The target is a bacterial putative Se/S carrier protein-like domain-containing protein.

Target sequence: MTKTIDEGIVVFYNTHDAIKADNICDTEKIDAGLVPVHPSISLGCGFMLKISWNNFSSLIELLEKENVRYKALYYSRKTGIKREVELLYEDNDIPEINK

Starting binder: MTEAERDGERFLREYPTPDLPAYARFLEELIREVEALIAYYERLLAEAPDDPEIRRHYRKLLMLKGMYLGILARIHAREAARRGQ

Modelled complex:
């Protein structure tokens, strides 16, 4: 029971946006990390940003404040060796800028 | 084993990947994309060597390439060990 890890995952449209988001996290001292995209999380660039679930909404607020687009948001739960991911949001039609 | 390879092995254990040859081909495509971006940023640095934003982006591209290469190296090592058995 003690090996449950809850995380948030941000998928970006391209590598440029993923790196920009990671740089913003470094500047703001947010403990998030770029990880390679896994085949079970399709579409977007080759990297995604992973953070503890407790800090996820703060990360999303920051990305929106800094006008960093994201393609999809996932919830990830690891229980022992098993990992399950759940799509929370996917941007389908309008990649337009949020201010 | 290098630090990048150690990180790649950790990734493969944490994220089980049923078709390693397919994933290796996918990684090779991503590496080519990152290498093109690296070359582009090297040209930008030639014109603006002190630009901290360009330099930071470049360093992250190098880090990303290293991550992909580490995973790819571990896939190749696992494939070689499998053939040896």
């Amino acid at each position: 029971m003690t090996k449950t890890i809850d995380e948030g995952i941000v998928v970006f449209y391209n590598t440029h946006d993923a790196i920009k988001a990671d740089n913003i996290c470094d500047t703001e001292k947010i403990d998030a990390g770029l990880v390679p995209v896994h085949p079970s999380i399709s579409l977007g660039c080759g990297f995604m940003l992973k953070i503890s679930w407790n800090n996820f909404s703060s990360l999303i607020e920051l990305l929106e404040k800094e006008n960093v687009r994201y393609k999809a948001l996932y919830y990830s739960r690891k229980t022992g060796i098993k990992r399950e991911v759940e799509l929370l949001y996917e941007d389908n039609d309008i990649p337009e800028i949020n201010k | 084993m290098t630090e990048a390879e150690r990180d790649g092995e950790r990734f493969l254990r944490e994220y089980p990947t049923p078709d390693l040859p397919a994933y290796a081909r996918f990684l090779e495509e991503l590496i080519r994309e990152v290498e093109a971006l690296i070359a582009y940023y090297e040209r930008l640095l030639a014109e603006a060597p002190d630009d901290p934003e360009i330099r930071r982006h470049y360093r992250k591209l190098l880090m990303l390439k290293g991550m992909y290469l580490g995973i790819l190296a571990r896939i190749h090592a696992r494939e070689a060990a499998r053939r040896g058995q």

Every structure and every effect on binding we discuss is a computer prediction, not a measurement.

## Design 1: positions 41 and 64

We begin by mutating the binder's tyrosine 41 to glutamine and leucine 64 to lysine, which is predicted to impair binding. Tyr41, in helix 2, only grazes the target's His16, while Leu64, in helix 3, rests on its Ile19 and Phe47. A charge may suit that greasy patch poorly, but the variant cannot be placed reliably.

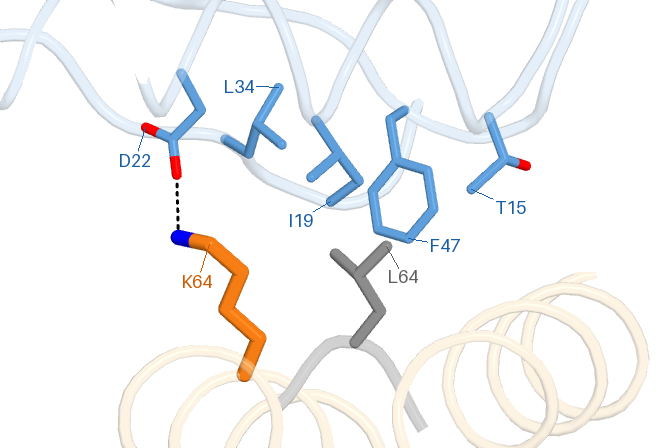
Leucine 64 to lysine near target Ile19 and Phe47, with the old side chain gray, the new one orange and target residues blue. Only one of the repeated predictions is pictured each time, with dashes for its possible hydrogen bonds; the discussion ignores those that don't recur across predictions.

## Design 2: positions 15 and 68

Back on the starting binder, we change tyrosine 15 to alanine and tyrosine 68 to arginine, and expect a weaker binder. Tyr15, in a loop, lies against target His38 and Arg83; Tyr68, in helix 3, covers target Pro36, Gly46 and Phe47. Losing both rings plausibly costs packing, though the new arrangement is uncertain.

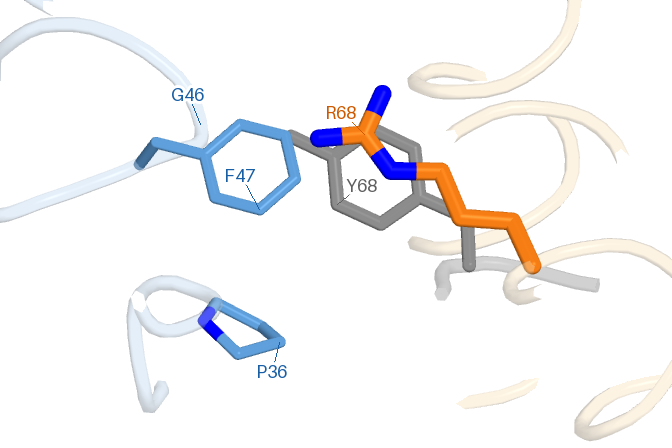
Tyrosine 68 to arginine, laid onto the earlier pose, beside target Pro36, Gly46 and Phe47.

## Design 3: positions 14, 15 and 68

With glutamate 14 to phenylalanine, tyrosine 15 to leucine and tyrosine 68 to phenylalanine, the modelled interface deteriorates. Glu14, in helix 1, forms a salt bridge with target Arg83, and Tyr68 hydrogen-bonds to the target's Gly46 backbone. Phenylalanine's side chain can do neither, although we have no trustworthy pose to inspect.

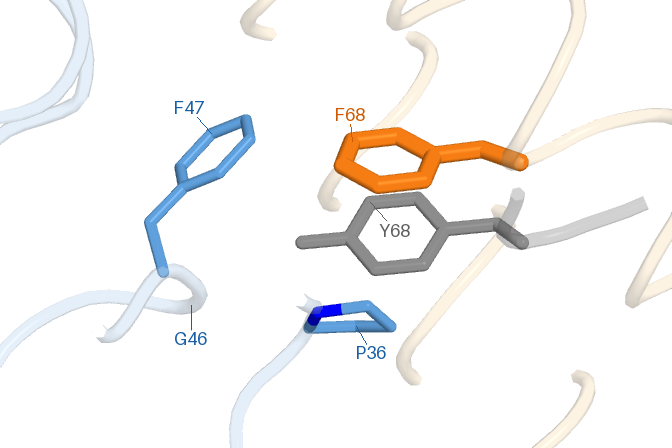
Tyrosine 68 to phenylalanine, with target Pro36, Gly46 and Phe47.

## Design 4: positions 14 and 15

Changing glutamate 14 to phenylalanine and tyrosine 15 to phenylalanine is predicted to impair binding. The placement is again unresolved. A ring survives at 15, so we might suspect its missing hydroxyl or the lost charge opposite target Arg83.

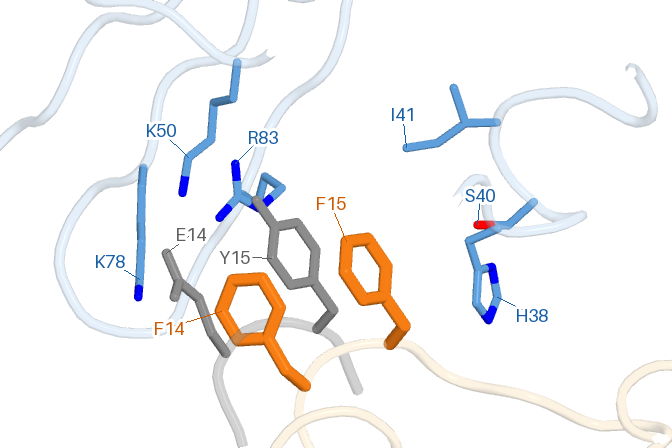
Glutamate 14 and tyrosine 15 to phenylalanine, near target His38, Lys50 and Arg83.

## Design 5: positions 16, 60 and 64

Next come proline 16 to serine, lysine 60 to glutamine and leucine 64 to tyrosine, expected to give a weaker binder. The loop's Pro16 has no lasting contact, but Lys60, in helix 3, pairs with target Asp22 and Asp26. Removing its charge or adding bulk at 64 could hurt; without a dependable pose, both remain guesses.

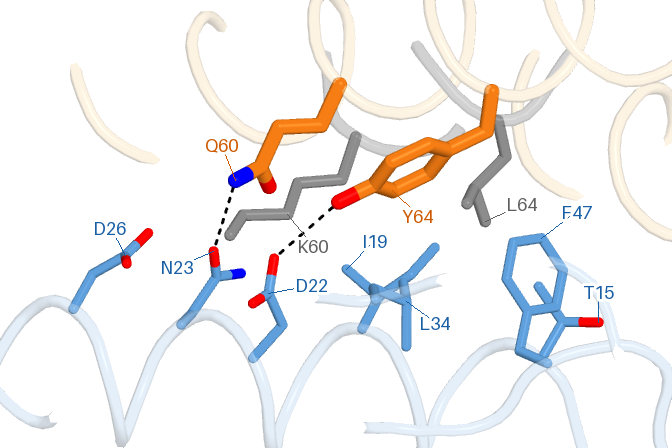
Lysine 60 to glutamine and leucine 64 to tyrosine, facing target Ile19, Asp22, Asp26 and Phe47.

## Design 6: positions 26 and 30

In helix 2, we mutate phenylalanine 26 to glutamine and leucine 30 to glutamine, and the modelled interface improves. Phe26 brushes target Val37 and Leu30 sits on Gly46; the glutamines touch that loop only lightly, which hardly explains the gain. Elsewhere, binder Tyr15 and Thr17 gain packing against target Met48 and His38, respectively. This becomes the parent sequence.

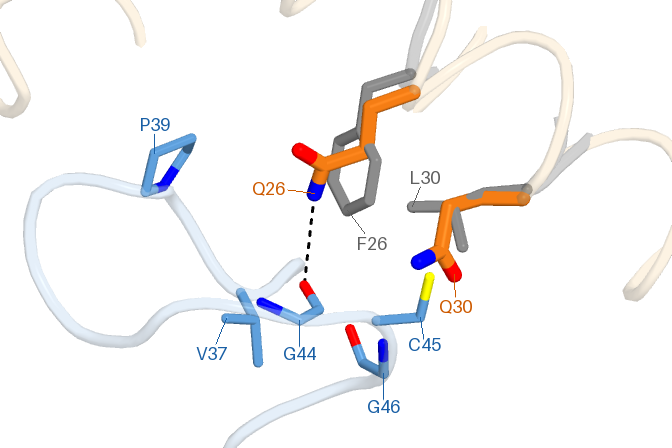
Phenylalanine 26 and leucine 30 to glutamine, along target Val37, Pro39, Cys45 and Gly46.

## Design 7: positions 7, 57 and 64

Together, aspartate 7 to phenylalanine, histidine 57 to serine and leucine 64 to glycine are predicted to improve binding greatly. In helix 1, Phe7 reaches target Pro36, where aspartate had no steady partner. In helix 3, position 57 trades packing on target Ile19 for a hydrogen bond to Asn23. Gly64 gives up most of leucine's contacts, perhaps letting the helix settle. We cannot divide the credit, and all three enter the parent sequence.

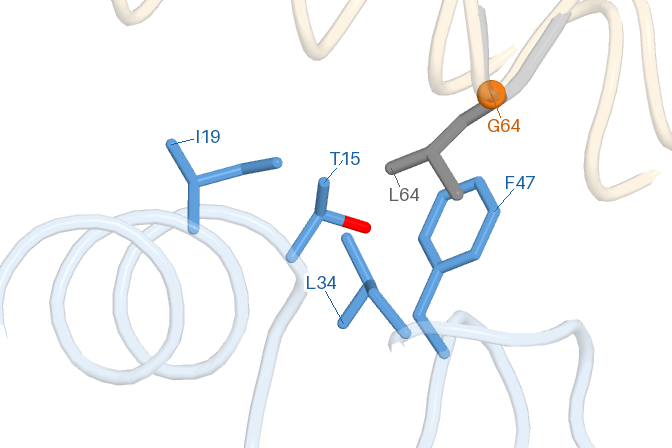
Leucine 64 to glycine, opposite target Ile19, Leu34 and Phe47.

## Design 8: positions 23, 30 and 57

Now take tyrosine 23 to methionine, glutamine 30 to alanine and serine 57 to leucine: the modelled interface deteriorates sharply. The old side chains hydrogen-bond to the target's Val37 backbone, Gly46 backbone and Asn23, respectively. Their replacements cannot, and the binder shifts. Met23, in helix 2, and Leu57 still pack, suggesting that nonpolar contact is a poor substitute.

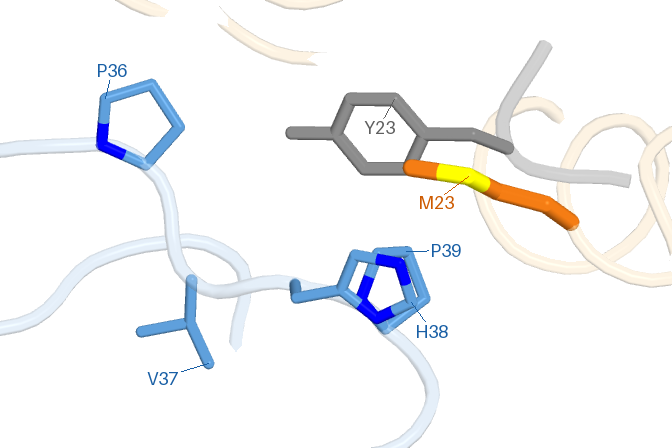
Tyrosine 23 to methionine, beside target Val37, His38 and Pro39.

## Design 9: positions 15, 23 and 37

We expect a much weaker binder from tyrosine 15 to glutamate, tyrosine 23 to serine and leucine 37 to histidine. Tyr15 nestles among target His38, Ile41, Met48 and Arg83; glutamate instead pairs with Lys78. Ser23 loses hold of the target and the pose moves, while His37, in helix 2, keeps leucine's contact with target Thr15. The missing rings seem the likelier cause.

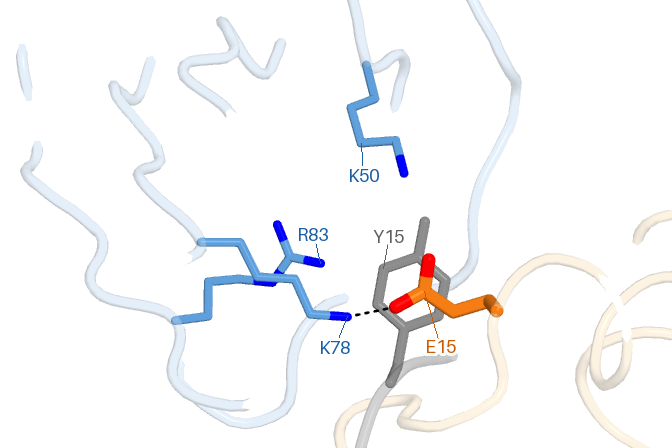
Tyrosine 15 to glutamate, with the old binder laid onto the new pose, near target Lys50, Lys78 and Arg83.

## Design 10: positions 14 and 15 again

On the current parent sequence, glutamate 14 to phenylalanine and tyrosine 15 to phenylalanine are predicted to impair binding severely. Glu14's salt bridges to target Lys50, Lys78 and Arg83 give way to simple packing on Lys78. Phe15 still meets target His38 and Ile41 but lacks the hydrogen bond to Lys50. This basic patch appears to prefer polar partners.

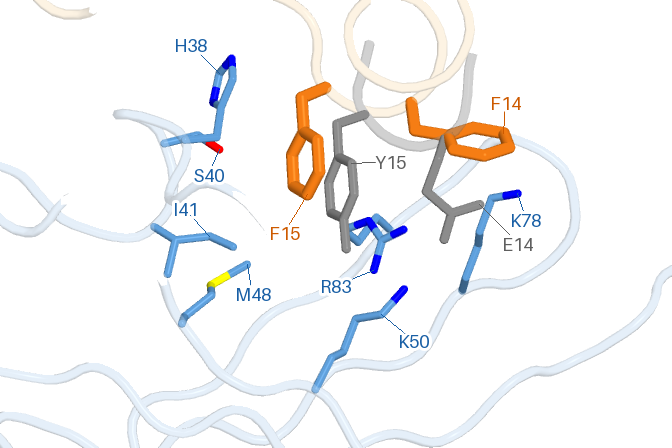
Glutamate 14 and tyrosine 15 to phenylalanine, among target His38, Ile41, Lys50, Lys78 and Arg83.

## Design 11: positions 17 and 67

Mutating threonine 17 to histidine and methionine 67 to valine leaves predicted binding about unchanged. Loop residue 17 swaps a hydrogen bond to target His38 for packing on Pro39. In helix 3, Val67 keeps target Pro36 and adds Phe47. The pose shifts, and Glu14 loses its backbone hydrogen bonds to target Lys78 and Arg83. Gains may offset losses; we keep the parent sequence.

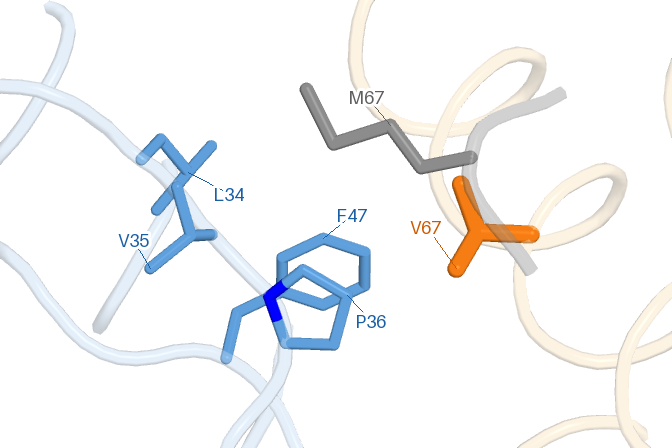
Methionine 67 to valine, next to target Pro36 and Phe47.

## Design 12: positions 30 and 60

With glutamine 30 to leucine and lysine 60 to tyrosine, the modelled interface deteriorates markedly. Leu30 touches target Gly46 without glutamine's hydrogen bond. Tyr60 reaches target Leu34 and Phe47 but forfeits the salt bridges to Asp22 and Asp26. Binder Arg56 picks up Asp26, apparently without making up the difference.

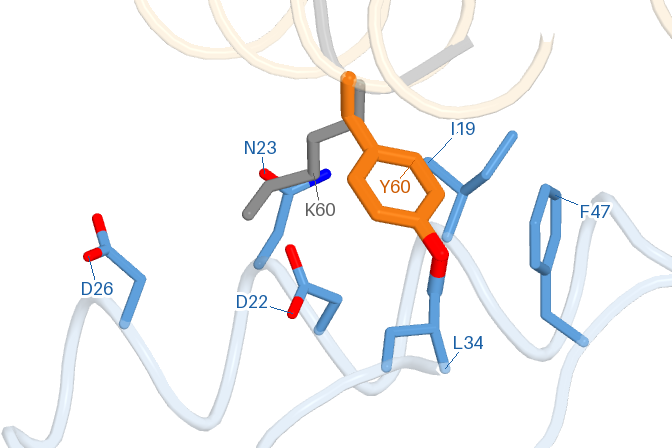
Lysine 60 to tyrosine, with target Asp22, Asp26, Leu34 and Phe47.

## Design 13: positions 16 and 17

The design carrying proline 16 to asparagine and threonine 17 to tyrosine is expected to be a far weaker binder. Pro16's faint contacts vanish, and Tyr17 lies on target His38 and Pro39 without threonine's hydrogen bond. Glu14's backbone bonds also go. Design 11 tolerates similar losses, so contacts alone don't explain this; perhaps proline holds the loop in shape.

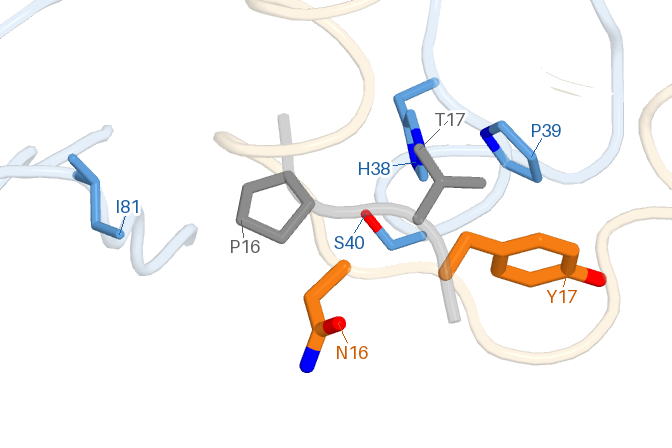
Proline 16 to asparagine and threonine 17 to tyrosine, near target His38, Pro39 and Ile81.

## Design 14: positions 11 and 14

In helix 1, phenylalanine 11 to glutamate and glutamate 14 to aspartate are predicted to impair binding heavily. Position 11 loses its packing against target Pro36 and His38. Asp14 keeps only the salt bridge to target Lys78, so reach may matter as well as charge.

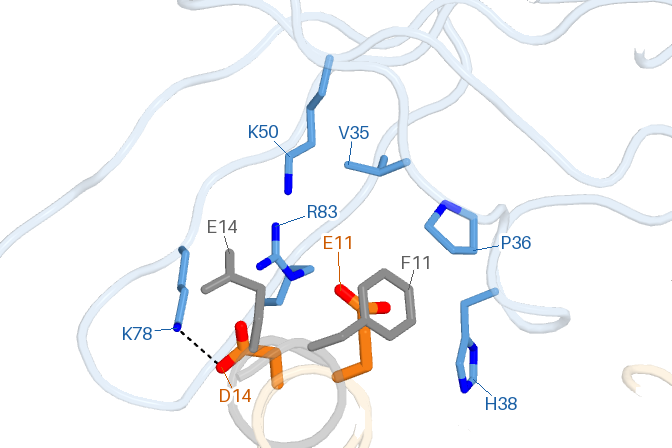
Phenylalanine 11 to glutamate and glutamate 14 to aspartate, facing target Pro36, His38, Lys50, Lys78 and Arg83.

## Design 15: positions 57 and 68

From serine 57 to aspartate and tyrosine 68 to aspartate, we expect a stronger binder. Asp57 retains the hydrogen bond to target Asn23 and adds contact with Ile19. Asp68 keeps target Phe47 but loses Pro36 and Gly46. The benefit may be indirect, since binder Gln26 now hydrogen-bonds to the target backbone at Val37 and Gly44. Both mutations join the parent sequence.

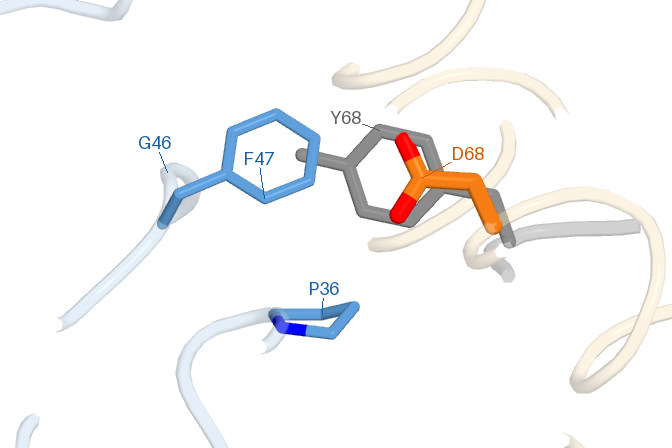
Tyrosine 68 to aspartate, beside target Pro36, Gly46 and Phe47.

## Design 16: positions 57 and 61

After aspartate 57 to threonine and leucine 61 to alanine, predicted binding stays much the same. Threonine preserves the contacts with target Ile19 and Asn23. Ala61, a helical turn away, only skims Ile19, suggesting that leucine's packing there is dispensable. The parent sequence stands.

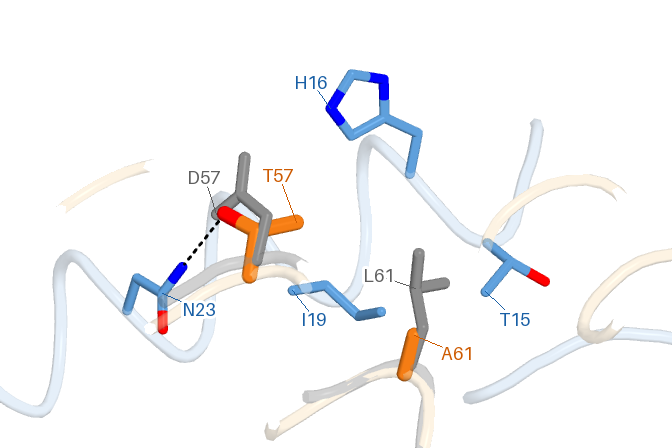
Aspartate 57 to threonine and leucine 61 to alanine, opposite target Ile19 and Asn23.

## What the predictions favor

Our best is design 15, confidently modelled and predicted to bind far better than the start: MTEAERFGERFLREYPTPDLPAYARQLEEQIREVEALIAYYERLLAEAPDDPEIRRDYRKLLMGKGMDLGILARIHAREAARRGQ

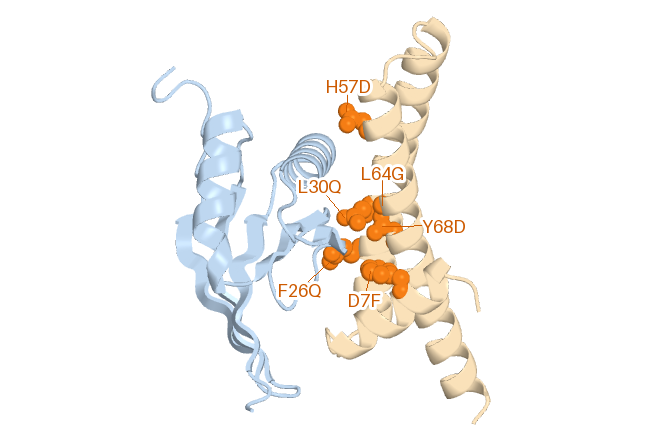
The final complex, with the target pale blue, the binder pale orange and side chains that differ from the start as orange spheres.

So what does this target want? Because the mutations come in groups, our answers are inferences. The predictions favor aromatic rings at binder positions 7, 11, 15 and 23, around the target's Val35 to Pro39, with tyrosines at 15 and 23 adding hydrogen bonds. They favor long, complementary charges: binder Glu14 against target Lys50 and Arg83, and binder Lys60 against target Asp22 and Asp26.

They also favor glutamines at binder positions 26 and 30 to bond with the target's loop backbone, a small polar residue at 57 for target Asn23, and probably proline at 16 and little bulk at 64, while 68 needs no ring. What they disfavor is stripping the rings from 11, 15 or 23, or trading those salt bridges and side-chain hydrogen bonds for greasy bulk.